# Fitting a nanobody to the LIV-I protein F ATPase

A tyrosine in a loop of the target touches all three complementarity-determining regions (CDRs) of the starting nanobody. That target is LIV-I protein F, the ATPase component of a bacterial high-affinity branched-chain amino acid ABC transporter.

Target sequence: MLKLDNINLYYGVIHALKNISLEVEQGEIVTLIGANGAGKTSTLRAISGLEPIKSGNITFKGSPLNKVPSNKIVSLGLSHVPEGRRVFPELTVMENLELGAYLRKDKAGIKQDLEIVFSKFPRLKEREKQAAGTLSGGEQQMLAIGRALMNRPEMLLLDEPSMGLAPLVVKDIFDTIVEINKSGTTVLLVEQNANMALAIAHRAYVLETGKMVTSGNAQDLLNDAAIKNAYLGE

Starting nanobody: QVQLVESGGGLVQAGGSLRLSCVVSGSTIDDSIMGWYRQAPGKQRELVAAILGNGKTYYVDSVKGRFTISKDNAKKTVYLQMNSLKPEDTADYFCNLQLNPYLEDEVWGQGTQVTVSS

Structure prediction before any mutation:
Amino acid sequence: MLKLDNINLYYGVIHALKNISLEVEQGEIVTLIGANGAGKTSTLRAISGLEPIKSGNITFKGSPLNKVPSNKIVSLGLSHVPEGRRVFPELTVMENLELGAYLRKDKAGIKQDLEIVFSKFPRLKEREKQAAGTLSGGEQQMLAIGRALMNRPEMLLLDEPSMGLAPLVVKDIFDTIVEINKSGTTVLLVEQNANMALAIAHRAYVLETGKMVTSGNAQDLLNDAAIKNAYLGE
Amino acid sequence: QVQLVESGGGLVQAGGSLRLSCVVSGSTIDDSIMGWYRQAPGKQRELVAAILGNGKTYYVDSVKGRFTISKDNAKKTVYLQMNSLKPEDTADYFCNLQLNPYLEDEVWGQGTQVTVSS
């Protein structure tokens, strides 16, 4: 479904991504873990057309993404929920969700998907008329994910969705990611909470200073003491 | 390169009206989310109104019934008709184009000042 083939990315003279290769198969949850500054967010931004790559290839469903601008990525079925993505705080929960369907004209389908999102996020249903800015950080994160679902993505990119959230909220977010994936959505998950991310993922890639240092079955990596000591204590 | 240029601001007495315009160059606006934001001195920039590609509009409560957002796709122009203006509407008004509403990939204009005197 998604394939990065030896991509290189620079910020000026800084070589931020160094020959990064990864694949995500349809129906997988794949996680990308590593310390801050390892290249996790840069990898997502390269996929989403926010940062041009210097060399290499990015393909989605067999089609190249290298020169696809970020405003066209959504129409290809790829939605990106960035770190710290703020909602439209002056608009209600319902209005924020409706904005996620901005490319769609099928009123009945949009209504149907709103009901699906509310079934996944009951706390948002309870607050549907509430201004998004008055939600807790966890509720705003749920809203950002729900809004991304309103365009029926084939693949969802998630950038540290659990950051700064209370443990029970983190569990809810991760449980919902699993449910979204079981419903047929392919997921690439960037997380600093590597234990939780590895617990739900099928496969994982480990980044260090812009390099891919290892990869494999997520459960195997979760149980690998060397990996836990080197990468999971961050 | 996408650019947004606002115009139509000025000084107006309370109860008056102004029409703001935002001309977009370097992109179409047919399938985009366009918005008007405002920032009063010492306050954070806040959404005022938004319009989707299909014409659906959204307003914050403080301007509902008084402000109307609209667009002309052929002229690549977004408008904000502001009626029944109040002193609390005094702010710099900014046009916004969301290139990807799930990301922080957006373009801002430089703003136009609206001052409403009592």

All structures and binding effects here are computed, and none has been tested experimentally. Numbering runs sequentially along each chain rather than by an antibody scheme. Replacements are always in the binder, and each variant is compared with the parent sequence, the best design so far.

## L103->I

Binder L103, in CDR3, rests against target L50, H80 and P82. Does L103->I reduce affinity?

Prediction: No, affinity should stay about the same, and the parent sequence is kept. Isoleucine meets the same three residues, suggesting that this patch accepts either branching pattern.

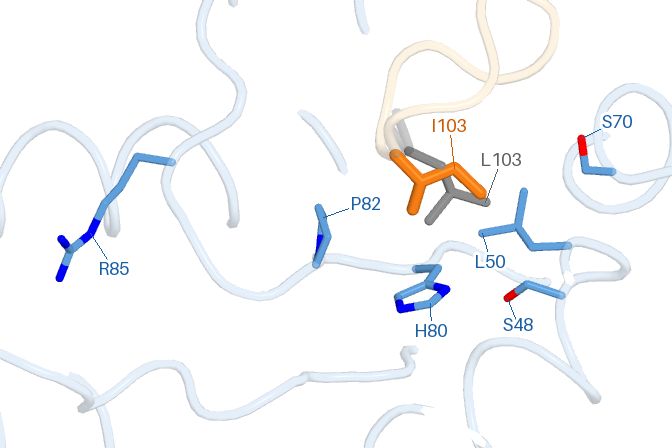
L103->I near target L50, H80 and P82, with the old side chain gray, the new one orange and target residues blue. Here and below, any dashes link polar atoms that lie close in one sampled model; the text follows the consensus of the predictions, so the two can differ.

## D31->Y

Binder D31, in CDR1, only grazes target Y102 and L103. Is D31->Y an improvement or a regression?

Prediction: A regression in modeled binding. The tyrosine contacts target K72 and L103, and binder Q98 reaches target F88. Losing a negative charge near K72 may outweigh the added packing.

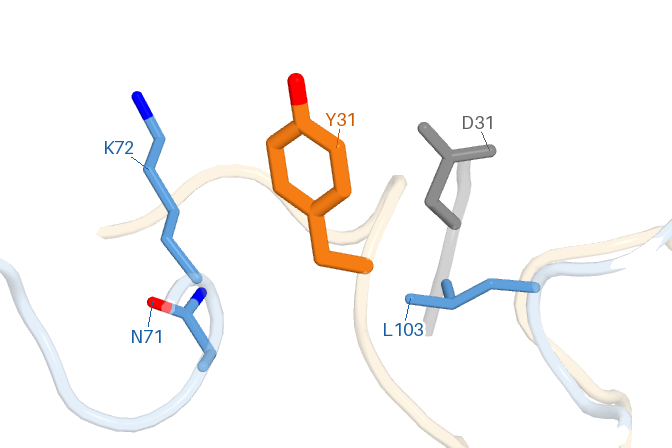
D31->Y beside target N71, K72 and L103.

## D105->L

Binder D105, in CDR3, touches target L50 and hydrogen-bonds to target S70. Is D105->L a good or bad idea for binding?

Prediction: Neither; computed binding holds steady, and D105 stays. Leucine keeps the L50 contact without the hydrogen bond, so that bond appears dispensable.

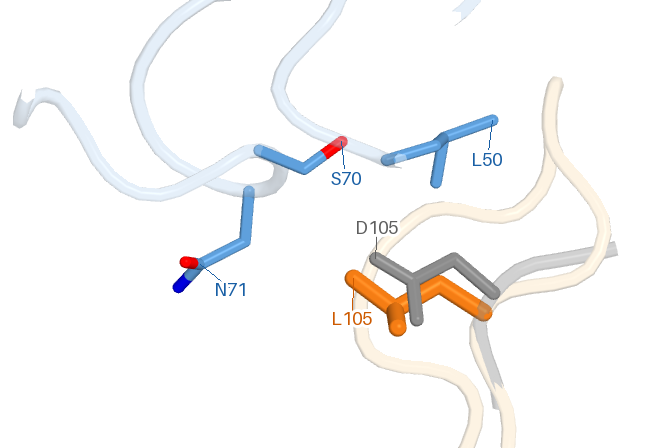
D105->L beside target L50, S70 and N71.

## D31->W

Binder D31 lies at the fringe of target Y102 and L103. Might D31->W bind more poorly?

Prediction: Yes, poorer binding is expected. Like tyrosine, tryptophan meets target K72 and L103, while binder Q98 gains target F88. Two rings with the same result suggest that this position prefers a small, acidic side chain.

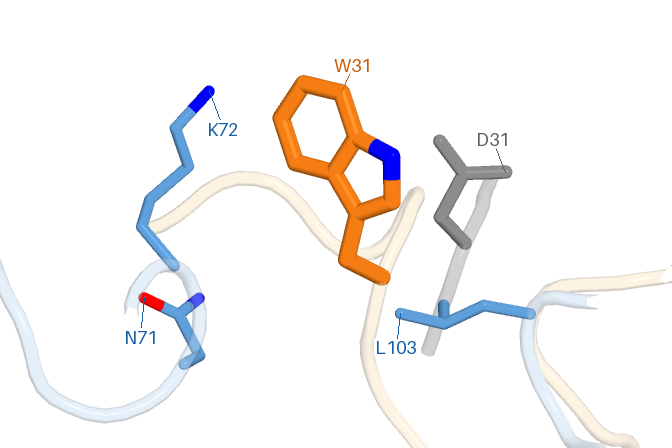
D31->W beside target N71, K72 and L103.

## L103->D

Binder L103 lays a nonpolar side chain against target L50, H80 and P82. Does L103->D reduce affinity?

Prediction: Yes, predicted affinity falls. Aspartate retains only L50. Binder N100 loses its hydrogen bond to the target S70 backbone but reaches target V74 and Y102, and the binder P101 backbone bonds to target R147. The likely cost is placing a charge against a largely nonpolar patch.

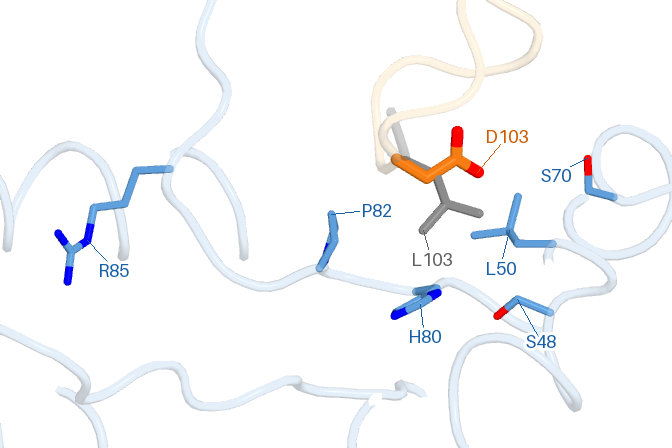
L103->D near target L50, H80 and P82.

## D31->V, Y58->N, Y102->M and L103->N

Binder Y58, in CDR2, contacts target L91, E95, E98 and L99, hydrogen-bonding to E98. Binder Y102, in CDR3, sits among target V74, G100, Y102, R147 and A148, bonding to the G100 backbone. Binder D31 and L103 sit as before. Is replacing all four an improvement or a regression?

Prediction: A regression in computed binding. N58 scarcely reaches the target, and M102 keeps only G100, R147 and A148. V31 meets target K72 and L103, while N103 retains leucine's partners. New polar links form elsewhere with target N71 and R45. Lost aromatic packing may matter, but no single replacement can be blamed.

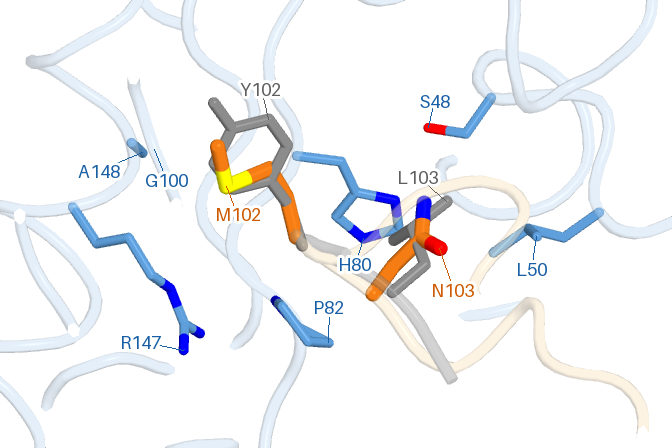
Y102->M and L103->N among target L50, H80, P82, G100, R147 and A148.

## Y58->N, Y59->P, N100->T and L103->V

Binder Y59, in CDR2, has no lasting target contact, while N100, in CDR3, touches target S70 and bonds to its backbone. Binder Y58 and L103 have their original partners. Is this combination a good or bad idea?

Prediction: Neither; modeled binding holds steady, and the parent sequence stays. N58 keeps only target L91, V103 only target L50, and P59 remains out of contact. T100 still touches S70, but neither it nor binder D105 bonds there. New hydrogen bonds from the binder backbone to target N71 and Y102 may compensate.

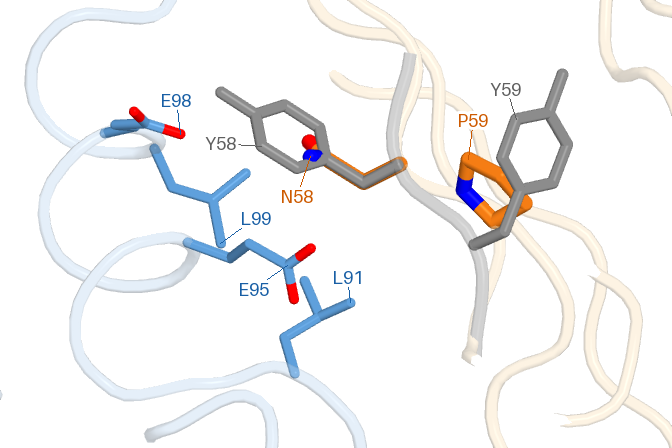
Y58->N and Y59->P with target L91, E95, E98 and L99.

## L99->R

Binder L99, in CDR3, leans on target N71. Might L99->R bind more poorly?

Prediction: No, it is expected to bind better, and it becomes the parent sequence. Arginine still touches N71. Binder D31 gains a hydrogen bond to N71, and binder N54 bonds to the target Y102 backbone and touches target L103. The benefit may therefore be indirect, through better seating of CDR1 and CDR2.

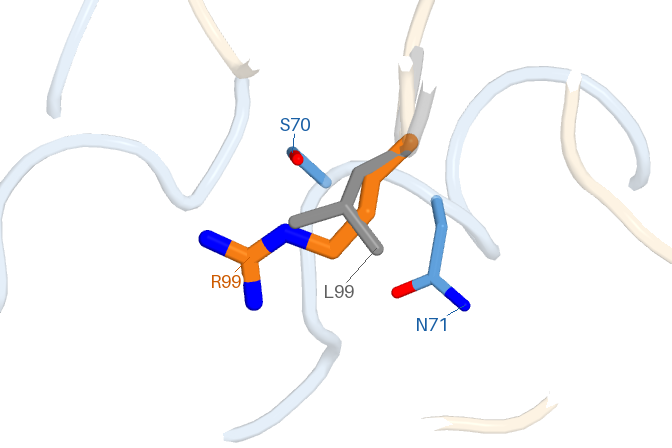
L99->R beside target S70 and N71.

## P101->L

Binder P101, in CDR3, contacts only target Y102. Does P101->L reduce affinity?

Prediction: No, it raises predicted affinity and is carried forward. Leucine reaches target F88, L99, Y102 and R147. Binder Y102 adds target H80 and N151, and binder L103 adds target S48, although binder N54 and Q98 lose contacts. The longer side chain probably fills nonpolar space that proline leaves open, and its freer backbone may help its neighbors settle.

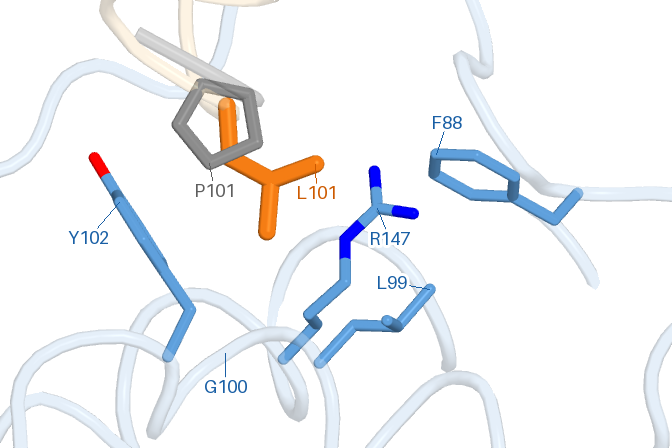
P101->L among target F88, L99, Y102 and R147.

## N54->T

Binder N54, in CDR2, touches target Y102 and hydrogen-bonds to the target backbone at A101, Y102 and R104. Is N54->T an improvement or a regression?

Prediction: Neither; it is predicted to bind on par, so N54 stays. Threonine instead rests on target K105, and binder D31 and G53 lose polar links. A new bond from the binder L101 backbone to target Y102 may help, but the contacts do not fully explain this tolerance.

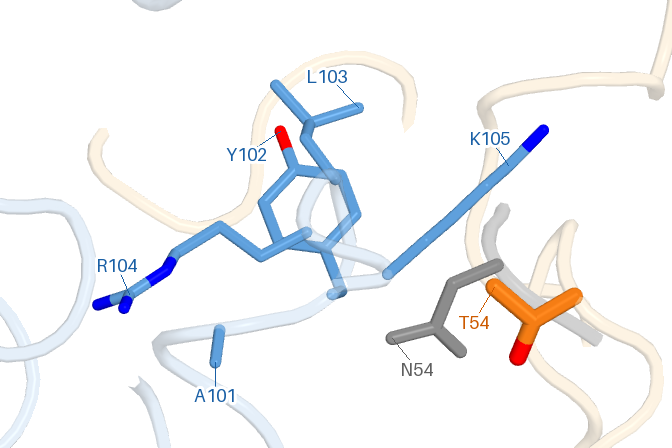
N54->T beside target A101, Y102, R104 and K105.

## Y58->F, Y102->F, L103->I and E104->G

Binder Y58 now touches target L91, E95 and L99 and bonds to E98. Binder Y102 bonds within its pocket to the target G100 and R147 backbones. Binder L103 meets target S48, L50 and H80, and neighboring E104 forms a salt bridge with target R86. Are these replacements a good or bad idea?

Prediction: A good idea; computed affinity rises, and all four enter the parent sequence. Both phenylalanines give up hydrogen bonds but extend their packing, F58 to target E98 and F102 to target S79 and G100. I103 keeps the same partners, while G104 hardly reaches R86. The pocket may prefer a ring with no hydroxyl to bury, though the gain can only be assigned to the group.

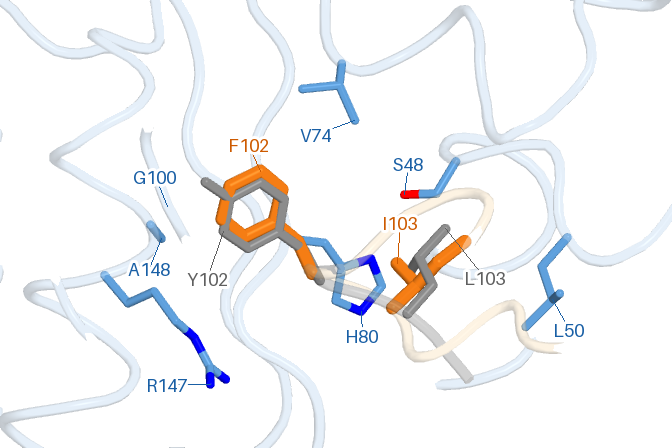
Y102->F and L103->I among target S48, L50, V74, H80, R147 and A148.

## F102->W

Binder F102 is surrounded by target V74, S79, H80, G100, Y102, R147, A148 and N151. Might F102->W bind more poorly?

Prediction: Yes, weaker binding is expected. Tryptophan loses target V74, Y102 and N151, although binder K56 gains packing against target E98. The larger ring system probably fits the pocket less well.

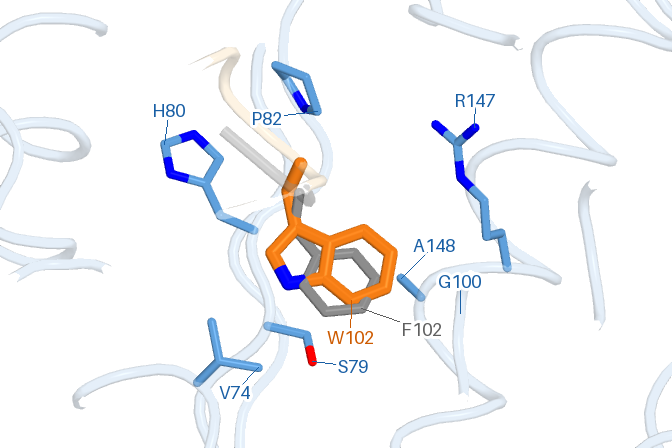
F102->W among target V74, S79, H80, G100, R147 and A148.

## F58->K

Binder F58 lies across target L91, E95, E98 and L99. Does F58->K reduce affinity?

Prediction: No, modeled affinity is about the same, and F58 stays. Lysine touches L91 and E95 and forms a salt bridge with E98. Binder K56 loses its own bridge to E98, and binder R99 leaves target N71. One charge pair seems simply to displace another.

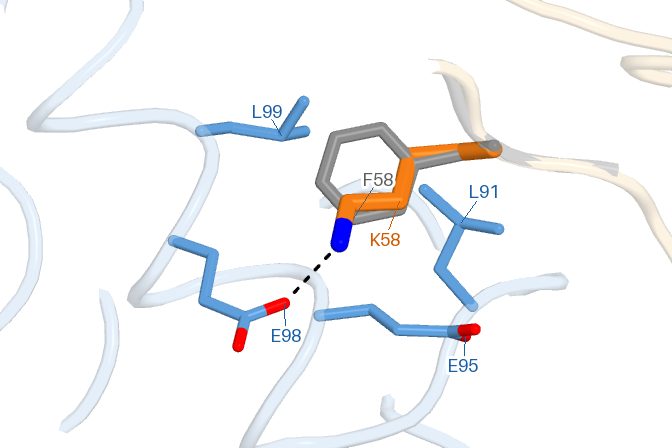
F58->K beside target L91, E95, E98 and L99.

## G104->I

Binder G104, in CDR3, only brushes target R86. Is G104->I an improvement or a regression?

Prediction: Neither; similar binding is expected, and G104 stays. Isoleucine contacts target P82 and R86, but packing here apparently adds little.

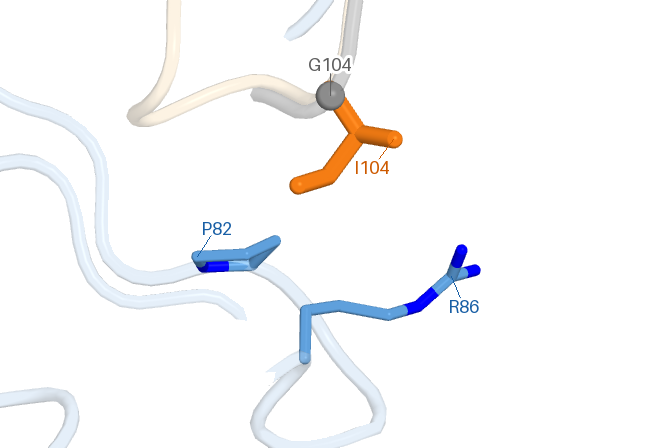
G104->I beside target P82 and R86.

## What this target wants

The best design carries Y58->F, L99->R, P101->L, Y102->F, L103->I and E104->G. It is predicted to bind far better than the start, with a confidently modeled interface.

Final sequence: QVQLVESGGGLVQAGGSLRLSCVVSGSTIDDSIMGWYRQAPGKQRELVAAILGNGKTFYVDSVKGRFTISKDNAKKTVYLQMNSLKPEDTADYFCNLQRNLFIGDEVWGQGTQVTVSS

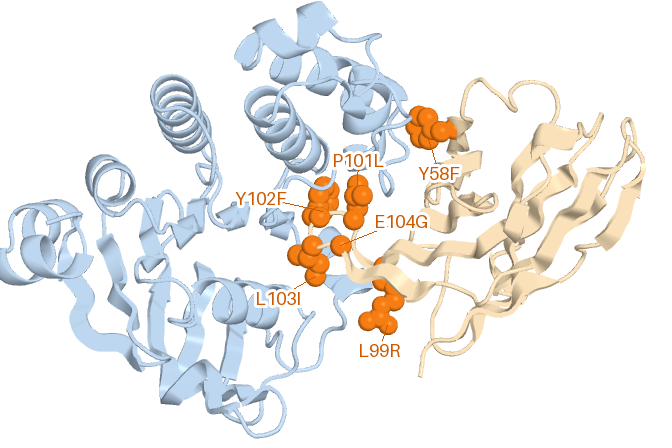
The final complex, with the target pale blue, the binder pale orange and side chains that differ from the start as orange spheres.

The predictions favor a hydrophobic core in CDR3. Binder position 101 suits leucine against target F88, L99 and Y102. Position 102 suits phenylalanine in the pocket lined by target V74, H80, R147 and A148, and position 103 suits leucine or isoleucine beside target L50.

Around that core, they favor binder R99 near target N71 and binder D31 near target K72. CDR2 covers the region around target E98 and Y102, with position 58 accepting phenylalanine or lysine. Binder positions 54, 104 and 105 also tolerate the single replacements tried.

The predictions disfavor large aromatics at binder position 31, tryptophan at 102 and aspartate at 103. Additional contacts alone do not ensure better modeled binding; each side chain's size and charge should suit its surroundings.